Fitting an antibody to a plasmid stabilization protein

A surface that mixes nonpolar side chains with acids and bases sets a binder two tasks: cover the greasy parts, and leave no buried charge without a partner. The target here, a plasmid stabilization protein from Pseudomonadaceae, presents such a surface, mostly helical, to an antibody Fv. None of these binders has been made or assayed, and every structure and outcome is computed.

Target sequence: MTARAFQVRFSASARTGALDQMHHLAKSVSRREALAKMTSVVDEVASELRKSPLAHPIAAAGAEFGIARYREIAKSGYRAGYLIDEARREAVVLAIFRDGQDIRELLYRHLLIS

Starting design: VH: EVQLVQSGAEVKKPGSSVKVSCKASGGTFSSATISWVRQAPGQGLEWMGAITMFFDATNYAQKFQGRVTITADESTSTAYMELSSLRSEDTAVYYCARTEIPQNYLAYWGQGTLVTVSS VL: NFMLTQPHSVSESPGKTVTISCTRSSGIIDGKGLQWYQQRPGSAPTTVIYEGNKRPSGVPDRFSGSIDSSSNSASLTISGLKTEDEADYYCQSKNELFDQKIFGGGTKLTVL

Predicted complex (target, then binder):
Amino acid sequence: MTARAFQVRFSASARTGALDQMHHLAKSVSRREALAKMTSVVDEVASELRKSPLAHPIAAAGAEFGIARYREIAKSGYRAGYLIDEARREAVVLAIFRDGQDIRELLYRHLLIS
Amino acid sequence: EVQLVQSGAEVKKPGSSVKVSCKASGGTFSSATISWVRQAPGQGLEWMGAITMFFDATNYAQKFQGRVTITADESTSTAYMELSSLRSEDTAVYYCARTEIPQNYLAYWGQGTLVTVSS
Amino acid sequence: NFMLTQPHSVSESPGKTVTISCTRSSGIIDGKGLQWYQQRPGSAPTTVIYEGNKRPSGVPDRFSGSIDSSSNSASLTISGLKTEDEADYYCQSKNELFDQKIFGGGTKLTVL
Repeated sequence: MTARAFQVRFSASARTGALDQMHHLAKSVSRREALAKMTSVVDEVASELRKSPLAHPIAAAGAEFGIARYREIAKSGYRAGYLIDEARREAVVLAIFRDGQDIRELLYRHLLIS
Repeated sequence: EVQLVQSGAEVKKPGSSVKVSCKASGGTFSSATISWVRQAPGQGLEWMGAITMFFDATNYAQKFQGRVTITADESTSTAYMELSSLRSEDTAVYYCARTEIPQNYLAYWGQGTLVTVSS
Repeated sequence: NFMLTQPHSVSESPGKTVTISCTRSSGIIDGKGLQWYQQRPGSAPTTVIYEGNKRPSGVPDRFSGSIDSSSNSASLTISGLKTEDEADYYCQSKNELFDQKIFGGGTKLTVL
């Protein structure tokens, strides 16, 4: 059987990352437009991960820090990095960042302070 | 499946406040946008405001600015709408509704809460 | 804010087609942020059209939406009317500048 719906949780680092992306976007569009865009990205990530948490690729950046099951999902010019806890049926989003952005610094901070 | 269950009917006096709750199950509450919509007896739908929980961002309809407060408690997956300085014309059914993303329409509705304001 | 004006009521026979208009008082109407909701007596609303002309899963294709820019209005068209379509119908749009959701006054559809 395909996996049933998972719970999705956004870590403190993911929330901070999304806020940083919203503020960055607000430099080129209005604050209201930036908020709407990042809200859509976050909720689309949550929706997709609830349905299909295992459908997204394991990313090489995770292996560098010993997070062999680190995955990334792309939505609307942004990416979200996450882990799956299959026993709890939970996807934990660790980072939200622009597509093409190098996230090794964000992953490093999460591992050290989590 | 997303479900929204609201608190029970209330009878209030003019000048008082009411706080209606909306408990969500299913879906992901922390990333949700919850709207509040009311409907006076025999009247149409009226949007009151919304909260986008991830960013703790509220947006209130101009008509209700200063009287409505929308909050949420992520630990209990519950949104709240408080309306103050009640008048008889605030008698209505109050609905909470969750936005479907990315389509951006009010897809999931609570059962409604009747608030009656009378002397 | 703008107003969305709908006819107060419309009626039509089973099997026929009805069109409900929704006219925007200021600014240009388009499909972005434009929805149609159906409300049966005693029930919460449900969505029958979003983004002007799209149907949520489970809504029959006899429900359709369109925009007429010459009259600055949106239309909900229901073909092959059934008695179960008897309900109130609301259009909803938003003021993009202030992110305000505005409902039309509602249209009572009677299927005779």

Numbering is sequential along each chain. Binder residues are marked VH or VL, and unmarked residues belong to the target. Each trial is built on and compared with the template, the best design so far.

Problem 1. In the starting design, VH R98 in CDR-H3 forms a salt bridge with D43. What does VH R98E do?

Solution. Predicted binding is reduced, so the template stays. The glutamate finds no lasting partner, and the likely cost is the lost pairing of opposite charges.

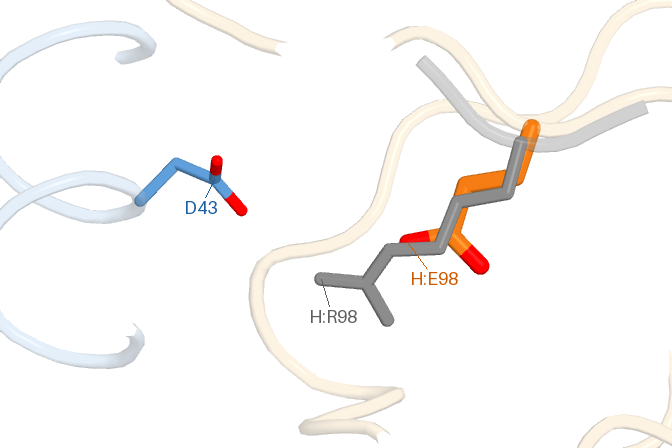
VH R98E is shown with D43, with the old side chain gray, the new one orange and target residues blue. These views use one predicted model apiece and draw its polar contacts as dashes; the text counts only contacts that most of the models share.

Problem 2. VH S31 in CDR-H1 lies against V42 and D43 and hydrogen bonds to the latter, while VL L97 makes a backbone hydrogen bond to R32. How does VH S31F + VL L97A fare?

Solution. Computed binding goes down sharply, and the pair is dropped. The variant cannot be placed reliably on the target. A ring may crowd the serine's spot, but the two replacements cannot be judged separately.

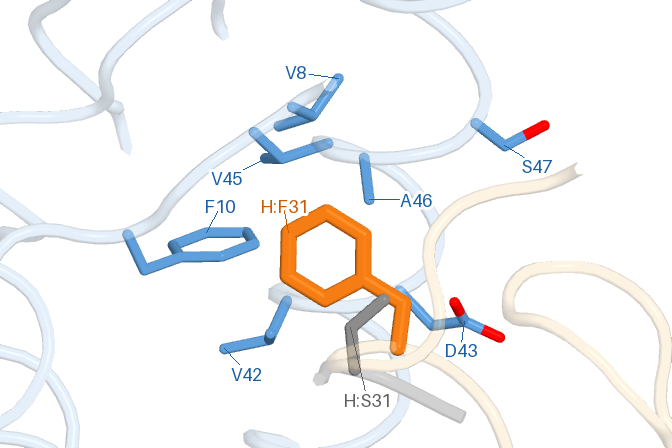
VH S31F is laid onto the earlier pose near F10, V42, D43 and A46.

Problem 3. VH F54 in CDR-H2 nestles among F10, R15, A18 and V42, and VL L97 has its backbone bond to R32. What follows from VH F54Y + VL L97R?

Solution. The template is kept, because predicted binding is reduced. The pose is uncertain. A hydroxyl may be costly in largely nonpolar surroundings, or the new arginine may repel R32.

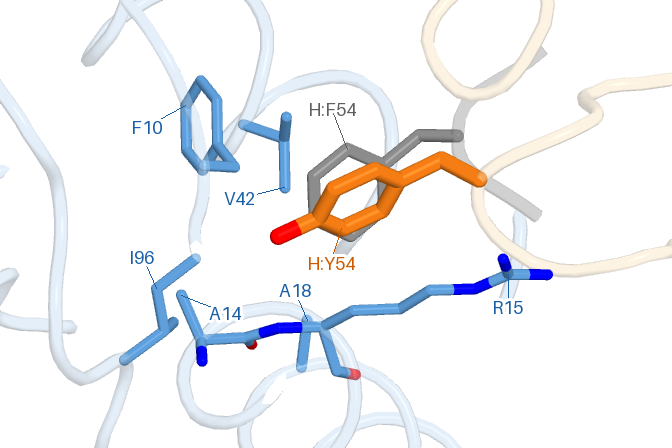
VH F54Y appears among F10, R15, A18 and V42.

Problem 4. VH T28 in CDR-H1 rests on A46. What is the effect of VH T28M?

Solution. Computed binding goes far down, and threonine stays. With no dependable pose to inspect, poor room for the longer side chain is only a guess.

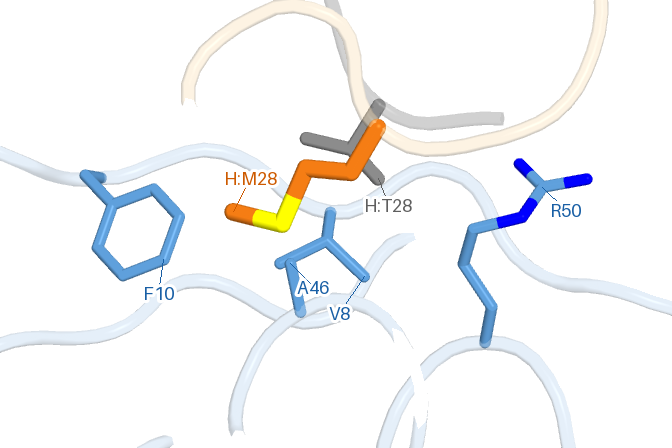
VH T28M is overlaid on the earlier pose beside V8, F10, A46 and R50.

Problem 5. VH I101 in CDR-H3 touches D43 and E44. What happens when VH I101V removes one carbon?

Solution. Predicted binding is greatly improved, and this variant becomes the template. Valine keeps both contacts and adds S40. In this pose, the shorter side chain may settle more comfortably against the helix.

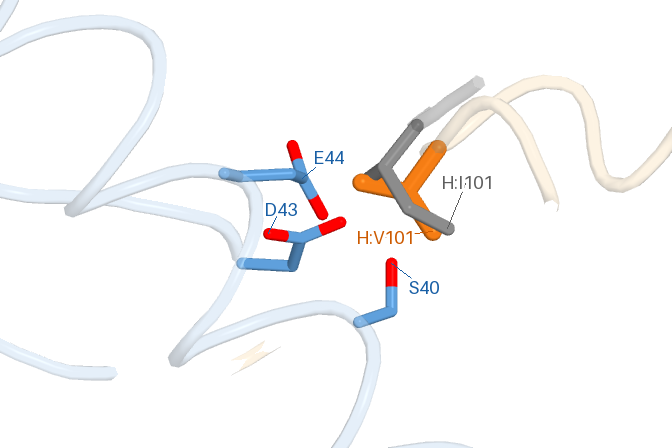
VH I101V is drawn with S40, D43 and E44.

Problem 6. VH S31 still touches V42 and hydrogen bonds to D43. How does VH S31N compare?

Solution. Computed binding goes down steeply, leaving the template as it is. The binder shifts, and the asparagine only grazes F10. VH M53 and VH F54 gain backbone hydrogen bonds to R15, but these apparently fail to repay the loss of the serine's contacts and of others to R50, A46 and T39.

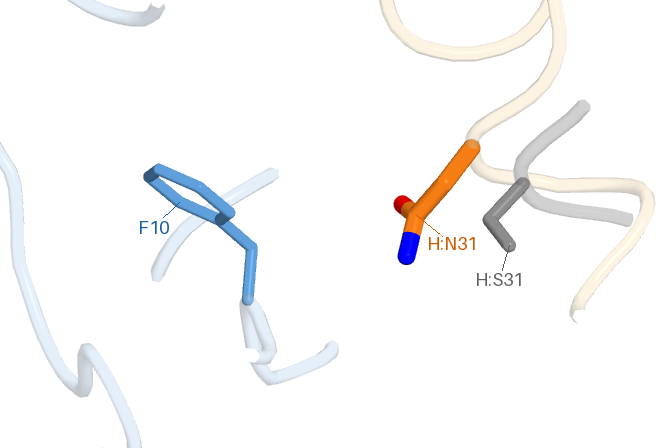
VH S31N is seen near F10, with the old binder laid onto the new pose.

Problem 7. VH M53 in CDR-H2 has no consistent target contact, and VH P102 in CDR-H3 leans on E44. What comes of VH M53L + VH P102G?

Solution. Predicted binding is about the same, so neither is adopted. The pose nevertheless moves, with backbone hydrogen bonds from the leucine to R15 and from the glycine to D43. VH V101 reaches F10, while CDR-H1 loses contacts with R50, A46 and V42. Gains and losses seem to cancel.

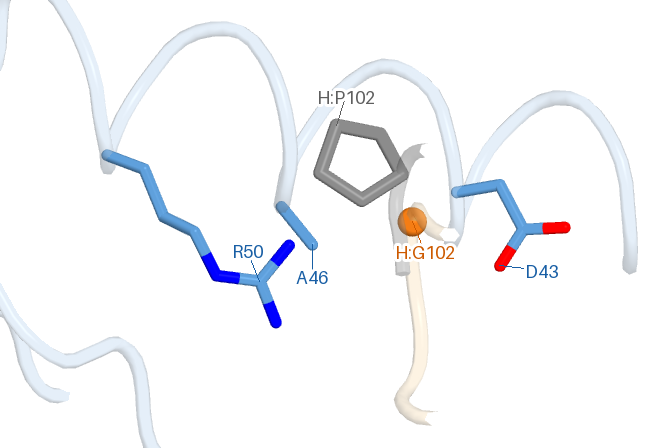
VH P102G is shown with D43, A46 and R50, the old binder overlaid on the new pose.

Problem 8. VH S31V puts a nonpolar branch where serine touches V42 and bonds to D43. What is the result?

Solution. Computed binding hardly moves, and serine remains. Valine lies against F10, V42 and D43, while VH V101 loses E44. Added nonpolar contact may offset the missing hydrogen bond.

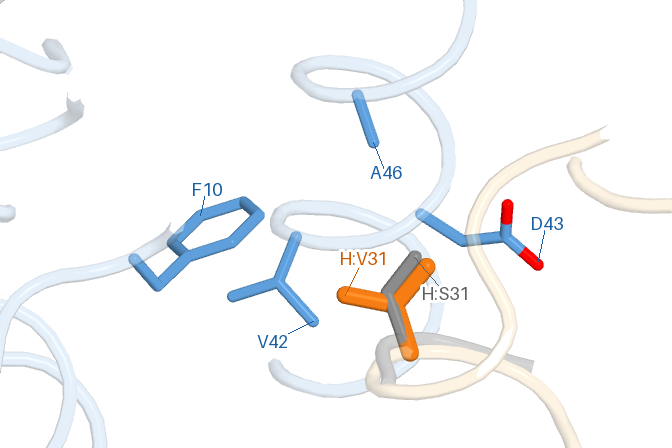
VH S31V appears with F10, V42, D43 and A46.

Problem 9. VH G26 in CDR-H1 just brushes R50, as VL F98 in CDR-L3 does R32. What does VH G26E + VL F98W bring?

Solution. Predicted binding is greatly reduced, and both are discarded. No trustworthy pose emerges, and the faint original contacts do not explain the drop. Losing glycine may strain its loop, or tryptophan may be too bulky.

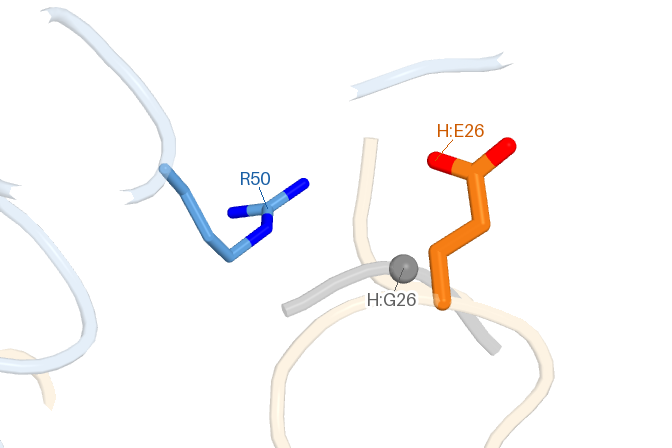
VH G26E is drawn beside R50.

Problem 10. VH S31 contacts V42 and D43, and VH P102 contacts E44. How does the combination VH S31N + VH P102G behave?

Solution. Computed binding goes up, and the pair enters the template. In a shifted pose, the asparagine lies on F10 and hydrogen bonds to its backbone, while the glycine backbone bonds to D43. VH T28 moves from A46 to R9, and VH M53 and VH F54 make backbone bonds to R15. Only the glycine separates this variant from trial 6. Unlike proline, it is flexible and has a backbone NH, which plausibly lets the binder settle where the asparagine is useful.

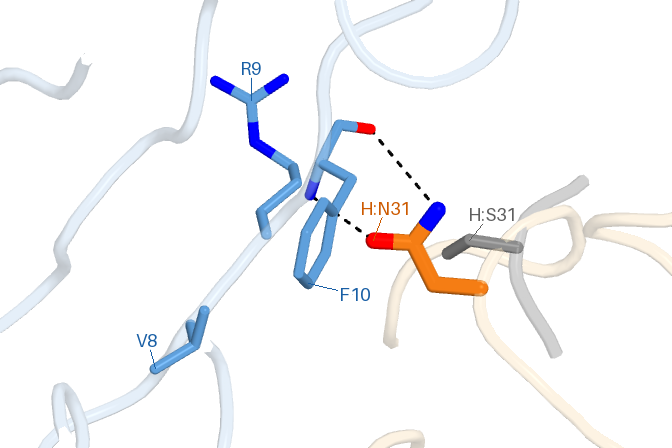
VH S31N is shown by V8, R9 and F10, with the old binder superimposed on the new pose.

Problem 11. VH N31 bonds to the F10 backbone. VH V101 now sits against F10, V42 and A46, with a backbone hydrogen bond to R50. What about VH N31D + VH V101R?

Solution. Predicted binding is reduced, and the template holds. The aspartate forms a salt bridge with R15 and the arginine forms one with D43, but the bond to F10 is gone, as is the bridge from framework residue VH E74 to R15. The new ion pairs probably do not repay what they displace.

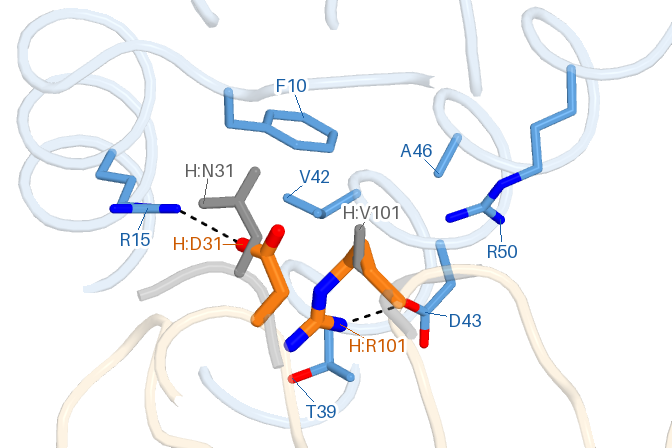
VH N31D + VH V101R is pictured with F10, R15, V42, D43 and R50.

Problem 12. VH M53 bonds to R15 through its backbone, and VL Q100 in CDR-L3 has no regular target partner. What does VH M53L + VL Q100E do?

Solution. Predicted binding is essentially unchanged, as is the template. Leucine keeps the backbone bond and the glutamate finds no partner, though VH V101 loses touch with A46. Neither replaced side chain appears to contribute much.

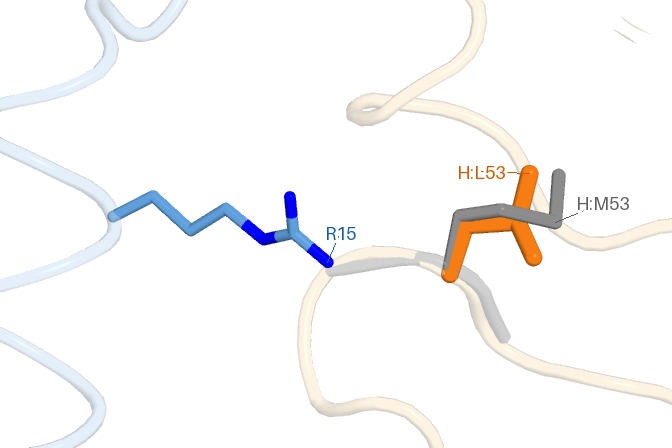
VH M53L is seen with R15.

Problem 13. VH N31 lies on F10 and bonds to its backbone. How does VH N31D fare alone?

Solution. Computed binding goes down, so asparagine stays. Aspartate merely skims V8, R9 and F10, and VH T28 loses R9. Asparagine's amide can donate a hydrogen bond to a backbone carbonyl and a carboxylate cannot, which likely accounts for the difference.

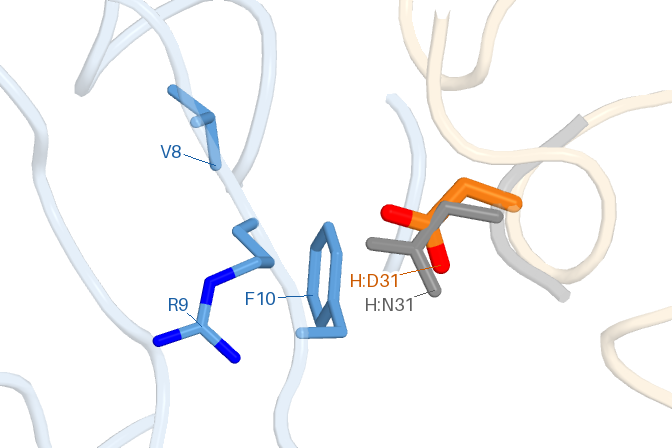
VH N31D is drawn alongside V8, R9 and F10.

Problem 14. VH V101 touches F10, V42 and A46, and its backbone bonds to R50. What follows from VH V101D?

Solution. The replacement is rejected, with predicted binding greatly reduced. Aspartate forms a salt bridge with R50 but also lies close to D43. The pose shifts, breaking the bonds from VH N31 to F10 and from VH G102 to D43. Repulsion and lost nonpolar contact probably outweigh the bridge.

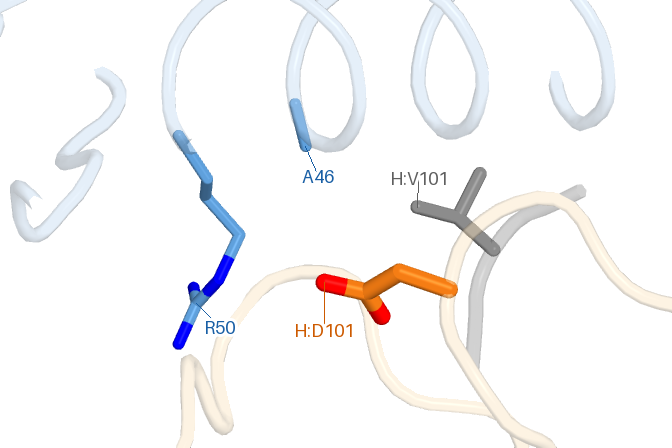
VH V101D appears near A46 and R50, with the old binder laid onto the new pose.

Problem 15. VH T52 in CDR-H2 has no stable target contact in this template, while VH V101 covers F10, V42 and A46. What is the effect of VH T52N + VH V101I?

Solution. Predicted binding is improved, and both are carried forward. The asparagine lightly touches T39, and isoleucine keeps all of valine's contacts, so the contacts offer little explanation and neither replacement can take sole credit. Isoleucine faces more nonpolar neighbors than it does before trial 5, and may suit this pose better than that one.

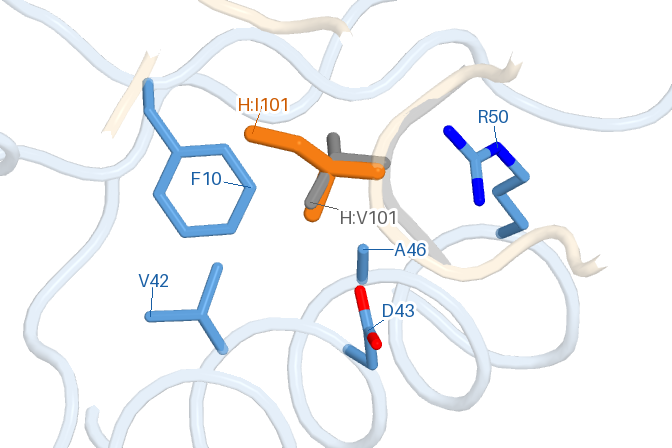
VH V101I is shown among F10, V42, D43, A46 and R50.

Problem 16. VH M53 has its backbone bond to R15, and VL K94 in CDR-L3 makes no persistent target contact. How does VH M53L + VL K94F compare?

Solution. Computed binding stays about level, and the template is retained. The backbone bond survives, presumably because it needs no particular side chain, and the phenylalanine remains unengaged. A salt bridge from VH D56 to R15 disappears at no evident net cost.

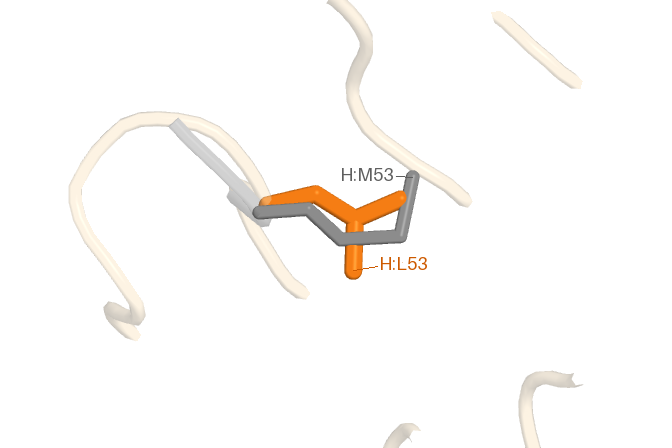
VH M53L is shown with no target residue near enough to draw.

Problem 17. VL F98 now lacks any steady hold on the target. What comes of VL F98E?

Solution. Predicted binding is practically unchanged, and the replacement is not kept. Glutamate makes no lasting contact either, suggesting that this position lies outside the working interface.

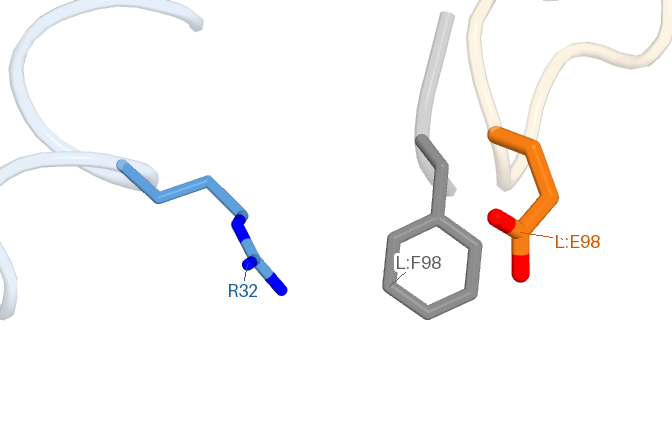
VL F98E is pictured with R32.

The best design overall comes from trial 15, and its predicted binding is greatly improved over the start, with a confidently modelled interface. It carries VH S31N + VH T52N + VH P102G, with VH I101 back in place.

Final design: VH: EVQLVQSGAEVKKPGSSVKVSCKASGGTFSNATISWVRQAPGQGLEWMGAINMFFDATNYAQKFQGRVTITADESTSTAYMELSSLRSEDTAVYYCARTEIGQNYLAYWGQGTLVTVSS VL: NFMLTQPHSVSESPGKTVTISCTRSSGIIDGKGLQWYQQRPGSAPTTVIYEGNKRPSGVPDRFSGSIDSSSNSASLTISGLKTEDEADYYCQSKNELFDQKIFGGGTKLTVL

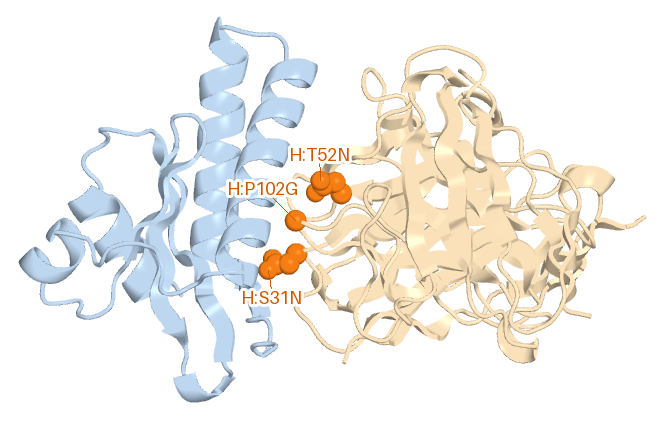
The whole final complex is shown with the target pale blue, the binder pale orange and side chains that differ from the start as orange spheres.

The predictions favor a binder that grips this target through VH, around a nonpolar center. The aromatic VH F54 covers F10, R15, A18 and V42, and VH F55 spreads across A18, L19, M22, L35, M38, T39 and V42. VH position 101 suits a branched nonpolar side chain against F10, V42 and A46, although the choice between valine and isoleucine may depend on the pose.

Around that center, they favor asparagine at VH 31, bonding to the F10 backbone, together with glycine at VH 102, bonding to D43. R15 is held by the backbone of VH M53 and VH F54 and by the acids VH D56 and VH E74. VH position 53 tolerates leucine, and VL positions 94, 98 and 100 seem permissive in this pose. The predictions argue against aspartate at VH 31 or VH 101, and against asparagine at VH 31 while proline remains at VH 102. In the starting pose, they also disfavor glutamate at VH 98 and methionine at VH 28.